# Minibinder variants against a Shewanella DUF4198 domain-containing protein

Target sequence: MKSTLSLSFILISICLYSCNVSAHFLALFPEKQVIDAGDSRQLHFPIHFTHPSTLGPTMSIARPVSTGYMINETRVDLSERLKAITYGGETSWQLNMKLQRPGTYTFFTNQSPYLDKTEGVVITQFAKVIVDAFAALGEWQHRLGTPVEIIPLTRPFALWTHSVFTGRVLTDGRPAVNVPVEMEYYNDSGVTLPSDAWASIEVRTNAAGEFSVSLPHEGWWGLAALVSDEEPFTLEGKQYQHEQAGVIWLQVRDMK

Starting binder sequence: MTEYEAALEELFKLRYINDSDSDEYDEEDANKLAPLSPETLAAIAKVKERIKELRPKRLAAKRQ

All structures here, and all verdicts on whether an edit strengthens, weakens or maintains binding, come from computation rather than measurement.

## 1. Glutamate 9 to arginine

The starting design is the first reference. Glu9, in its first helix, forms a salt bridge with target Arg101 and rests against Pro102. What does reversing its charge do?

The modelled interaction gets much weaker, and no reliable bound arrangement emerges. Arginine probably replaces attraction to target Arg101 with repulsion.

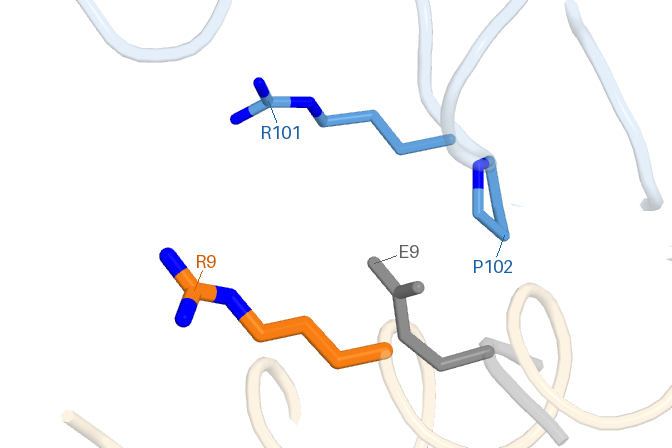
Glutamate 9 to arginine, with the old side chain gray, the new one orange, and target Arg101 and Pro102 blue. Here and below, any dashes link polar atoms that lie close in one sampled model; a bond that most other predictions lack is treated as absent in the text.

## 2. Tyrosine 25 to phenylalanine

Binder Tyr25, in a loop, lies against target Gln42, His44 and Asn96. What happens without its hydroxyl?

Predicted binding falls sharply, and the binder's placement becomes uncertain. The contacts do not explain this, since the hydroxyl has no steady hydrogen bond to the target in the reference.

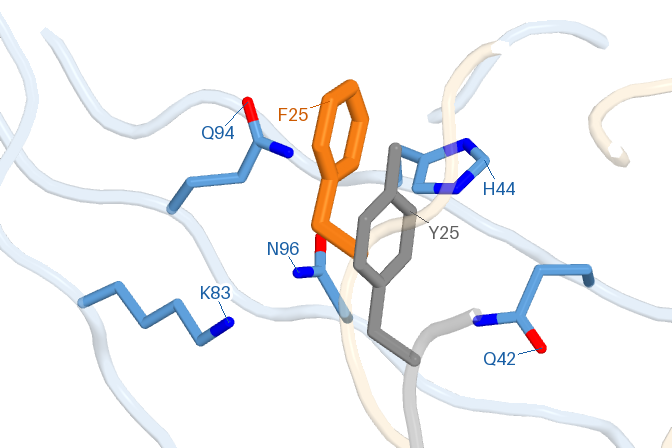
Tyrosine 25 to phenylalanine, near target Gln42, His44 and Asn96.

## 3. Aspartate 19 to asparagine

Asp19, in the binder's loop, makes a salt bridge with target Arg41. How does a neutral residue of similar shape compare?

It gives a far weaker modelled interaction, with no dependable structure for the complex. Asparagine cannot form a salt bridge, which suggests that the charge matters here.

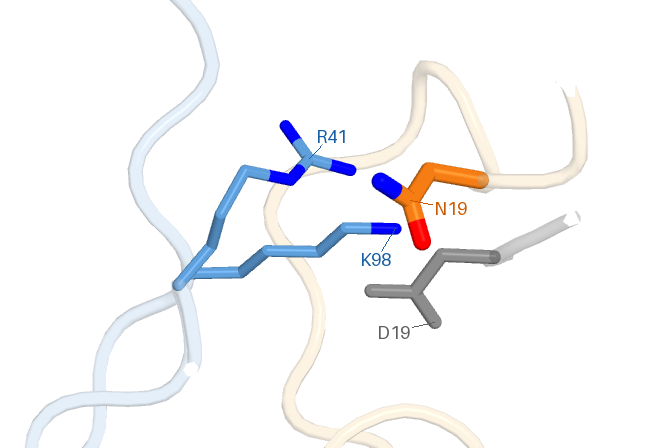
Aspartate 19 to asparagine, beside target Arg41 and Lys98.

## 4. Phenylalanine 12 to arginine

Phe12, in the binder's first helix, nestles among target Arg41, Leu99, Gln100, Arg101, Pro102 and Phe134. How does arginine fare there?

The modelled interaction weakens greatly, and the new contacts cannot be trusted. Losing the ring's packing is a likely cause, perhaps compounded by placing a positive charge near the target's arginines.

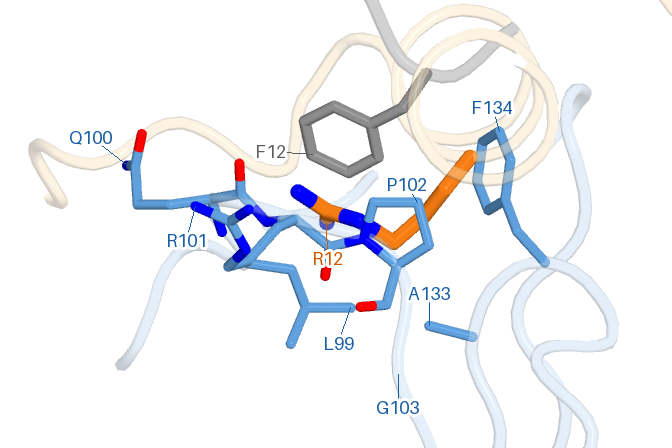
Phenylalanine 12 to arginine, overlaid on the reference's pose, with target Leu99 through Pro102 and Phe134.

## 5. Aspartate 19 to glutamate

Binder Asp19 pairs with target Arg41. What follows from keeping the charge and lengthening the side chain by one carbon?

The modelled interaction gets much stronger, and this variant becomes the reference. Binder Glu19 makes the same salt bridge, so no new partner explains the gain. Its longer reach may let the charges meet with better geometry.

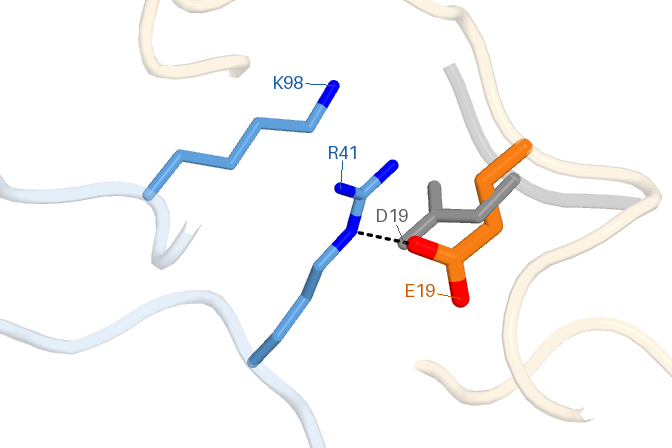
Aspartate 19 to glutamate, beside target Arg41 and Lys98.

## 6. Tyrosine 16 to isoleucine

From the binder's first helix, Tyr16 hydrogen bonds to the backbone of target Asp39 and leans on Arg41 and Phe134. What does a branched aliphatic side chain do here?

Predicted binding drops steeply, leaving no clear docking position. Isoleucine has neither the hydroxyl nor the flat ring, and either loss could be responsible.

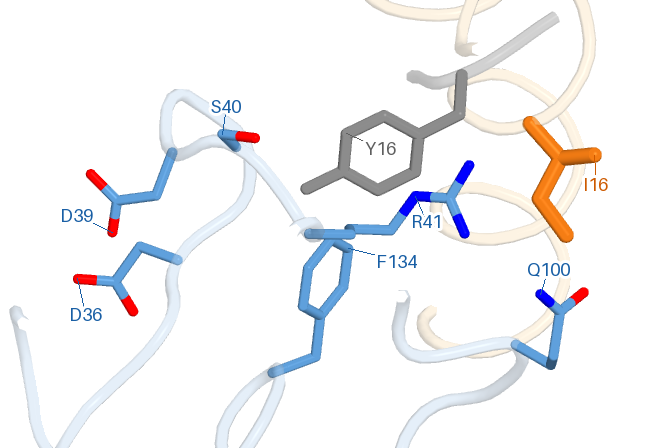
Tyrosine 16 to isoleucine, near target Asp39, Arg41 and Phe134.

## 7. Aspartate 29 to asparagine

In the reference, binder loop residue Asp29 hydrogen bonds through its backbone to target Gln42. What is the effect of removing its charge?

The modelled interaction strengthens, so the edit is carried forward. Binder Asn29 keeps the backbone bond, while binder Tyr25 loses a hydrogen bond that it makes to target His44 in the preceding reference. These contacts do not account for the gain.

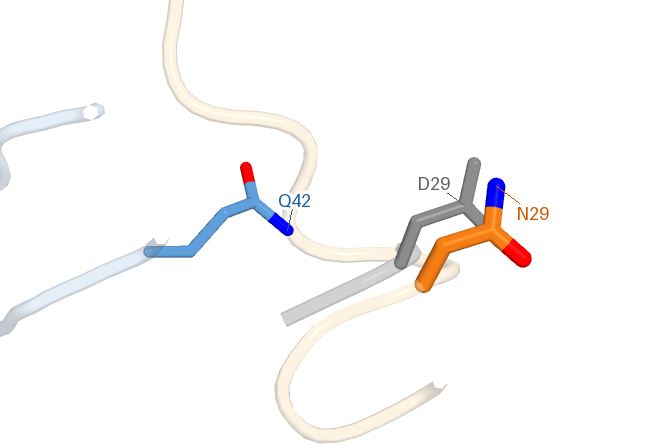
Aspartate 29 to asparagine, beside target Gln42.

## 8. Tyrosine 25 to phenylalanine

With Glu19 and Asn29 in the binder, its Tyr25 touches target Gln42, Leu43, Asn96 and Met97. What does removing the hydroxyl do in this setting?

This time the modelled interaction gets stronger, and the variant becomes the reference. Binder Phe25 keeps those neighbours and adds target His44. Binder Glu27 gains a hydrogen bond to that histidine, and the backbone of binder Ala30 gains one to target Ser40, while binder Asn29 loses its bond to target Gln42.

The same edit has the opposite effect in variant 2, so phenylalanine is not inherently preferable. The intervening edits may position the loop so that a plain ring fits the target's strands better.

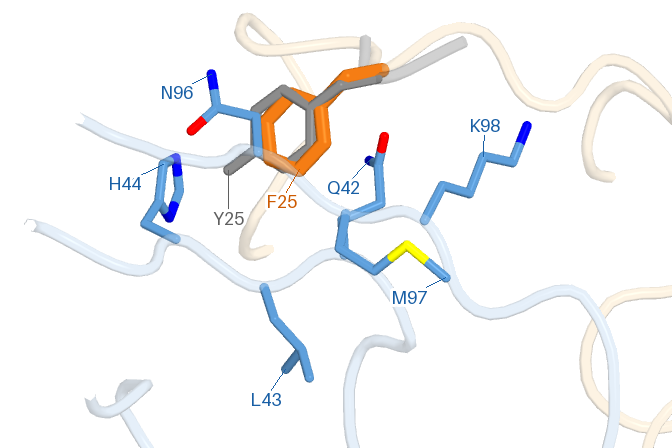
Tyrosine 25 to phenylalanine, with target Gln42, Leu43, His44, Asn96 and Met97.

## 9. Alanine 30 to glutamine

Binder Ala30, also in the loop, bonds to target Ser40 through its backbone. What comes of a longer, polar side chain?

The result is a weaker modelled interaction. Binder Gln30 keeps the backbone bond and both touches and hydrogen bonds to target His44. Binder Glu27 gives up that histidine for a salt bridge with target Lys83, and binder Asn29 regains its backbone bond to target Gln42. Competition for the histidine may cost more than the added contacts return.

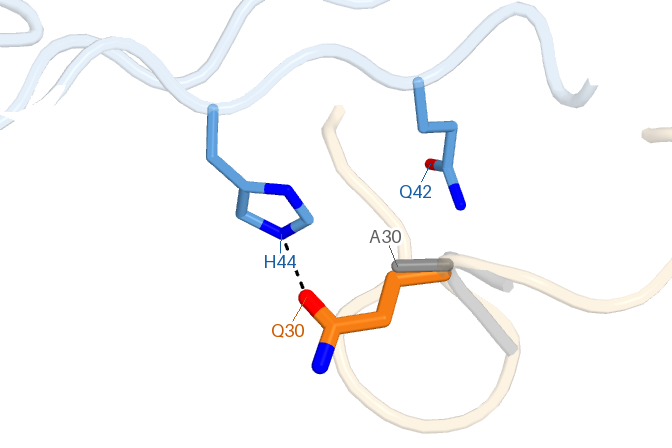
Alanine 30 to glutamine, near target Gln42 and His44.

## 10. Phenylalanine 12 to histidine

Binder Phe12 still sits among target Arg41, Leu99 through Pro102, and Phe134. How does a smaller, more polar ring compare?

Predicted binding is far weaker, and the complex cannot be modelled with confidence. Aromatic character alone seems insufficient, as the site probably needs phenylalanine's larger nonpolar face.

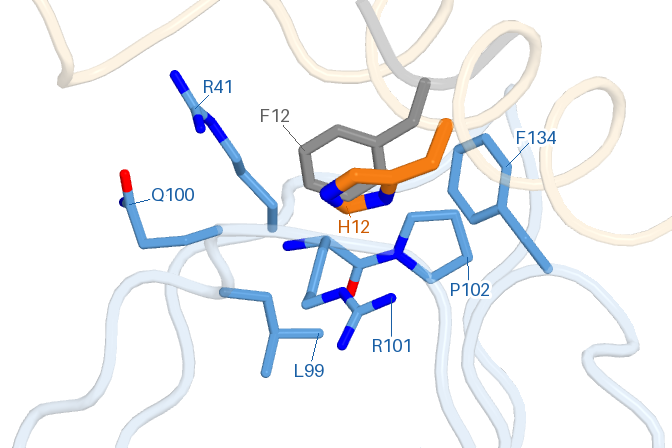
Phenylalanine 12 to histidine, overlaid on the reference's pose, with target Arg41, Leu99 through Pro102, and Phe134.

## 11. Asparagine 31 to glycine

Binder loop residue Asn31 has no lasting contact with the target. What if its side chain is removed?

The modelled interaction stays about the same, and the reference is retained. Binder Gly31 makes a backbone hydrogen bond to target Ser40 while binder Ala30 loses its own, plausibly an even trade.

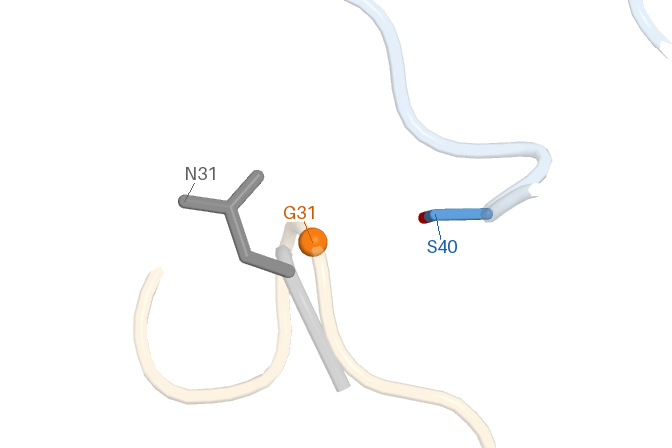
Asparagine 31 to glycine, beside target Ser40.

## 12. Glutamate 19 to aspartate

Binder Glu19 forms the salt bridge with target Arg41. Now that the loop carries other edits, how does the shorter acid perform?

The modelled interaction becomes much weaker, although binder Asp19 still pairs with target Arg41 and also presses against it. Together with variants 3 and 5, this suggests that the position needs both charge and reach.

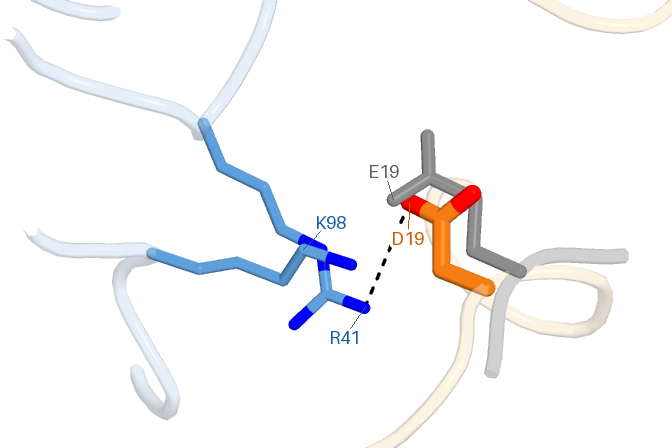
Glutamate 19 to aspartate, beside target Arg41 and Lys98.

## 13. Serine 22 to glutamine

The backbone of binder loop residue Ser22 hydrogen bonds to target Lys98. What does a larger side chain change?

Predicted binding weakens. The backbone bond survives, but binder Glu27 trades its bond to target His44 for a salt bridge with target Lys83 and a hydrogen bond to target Asn96. The cost may be indirect, through a change in loop shape.

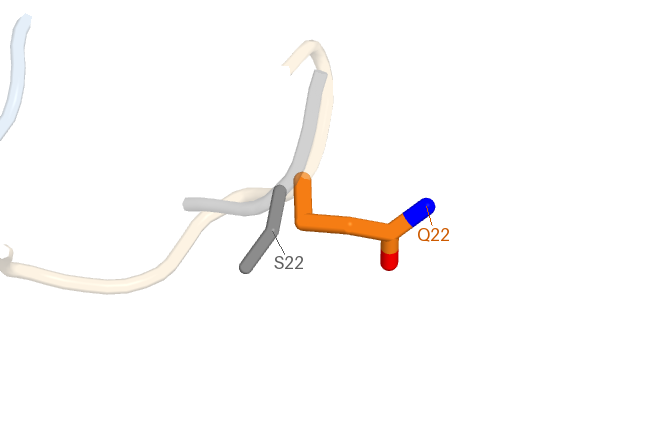
Serine 22 to glutamine, with no target residue near enough to draw.

## 14. Phenylalanine 12 to isoleucine

The ring of binder Phe12 meets target Arg41, Phe134 and the Leu99 to Pro102 stretch. What happens with a hydrophobic residue that has no ring?

A much weaker modelled interaction results, without a trustworthy binding position. Hydrophobicity alone appears inadequate, perhaps because isoleucine cannot span the same surface.

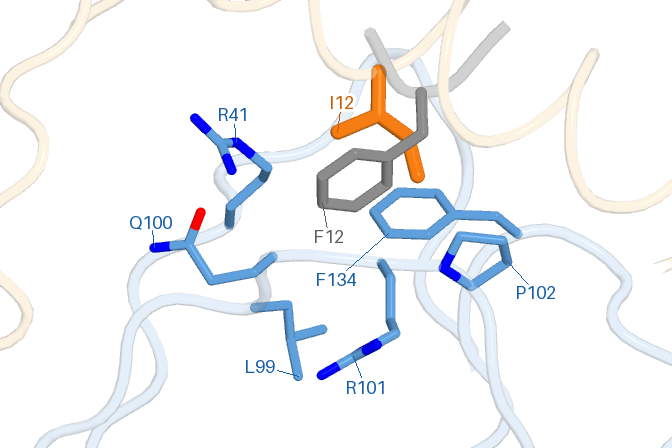
Phenylalanine 12 to isoleucine, among target Arg41, Leu99 through Pro102, and Phe134.

## 15. Phenylalanine 12 to valine

Binder Phe12 occupies that same target site beside Pro102 and Phe134. How does compact valine fare?

Predicted binding again falls greatly, and the binder's placement is unresolved. Valine probably leaves much of the site unfilled, and its branching near the backbone is generally unfavorable in a helix.

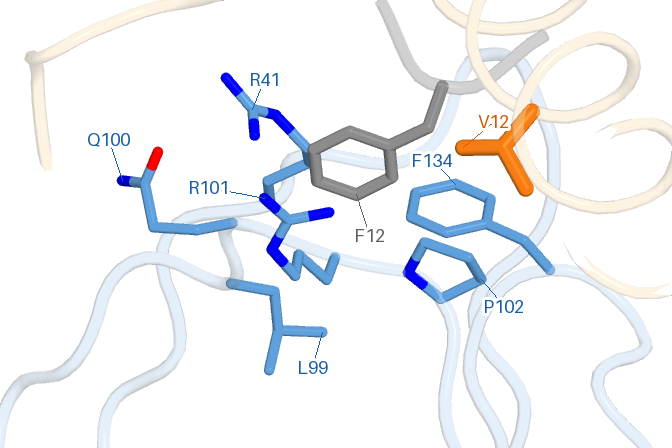
Phenylalanine 12 to valine, among target Arg41, Leu99 through Pro102, and Phe134.

## 16. Phenylalanine 25 to glycine

Binder Phe25 covers target Gln42, Leu43, His44, Asn96 and Met97. What follows from deleting its side chain?

The modelled interaction gets weaker. Binder Gly25 makes no persistent contact, and binder Asp23, Asp26 and Glu27 lose contacts with target Gln100, Gln42 and His44, respectively. Binder Asp21 picks up target Arg41 and Gln100, and binder Ala30 meets target Gln42. The ring probably anchors the loop, and the rearrangement seems to compensate only partly.

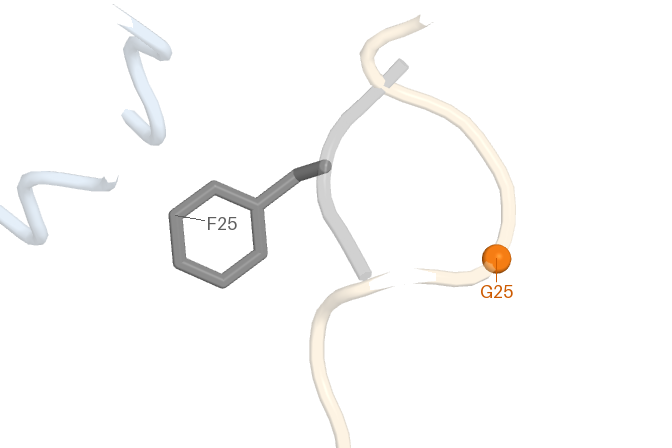
Phenylalanine 25 to glycine, with the reference binder overlaid on the new pose and no target residue near enough to draw.

## What this target wants from a binder

Variant 8 is the best overall, with far stronger predicted binding than the start. It carries aspartate 19 to glutamate, aspartate 29 to asparagine and tyrosine 25 to phenylalanine.

Final binder sequence: MTEYEAALEELFKLRYINESDSDEFDEENANKLAPLSPETLAAIAKVKERIKELRPKRLAAKRQ

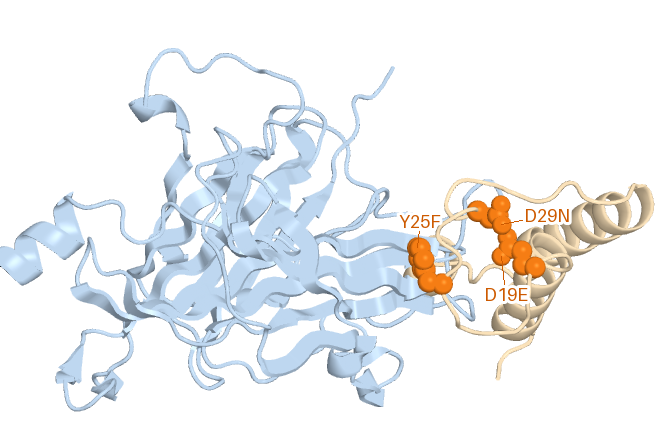
The final complex, with the target pale blue, the binder pale orange and the side chains that differ from the start as orange spheres.

On the binder's first helix, the predictions favor a large nonpolar ring at position 12, against target Pro102 and Phe134. Charged, polar or branched aliphatic replacements there all do much worse in the models. They also favor glutamate over arginine at binder position 9, opposite target Arg101, and tyrosine over isoleucine at 16, where it reaches the backbone of target Asp39.

In the binder's loop, the clearest predicted preference is for glutamate at 19, facing target Arg41, over the shorter aspartate or neutral asparagine. Asparagine is favored over aspartate at 29. Position 25 benefits from a ring against the target's strands, with phenylalanine beating tyrosine only in the binder that already carries Glu19 and Asn29.

The predictions favor keeping binder Ser22 and Ala30 small, since glutamine at either weakens the modelled interaction despite adding contacts. Binder position 31 tolerates glycine.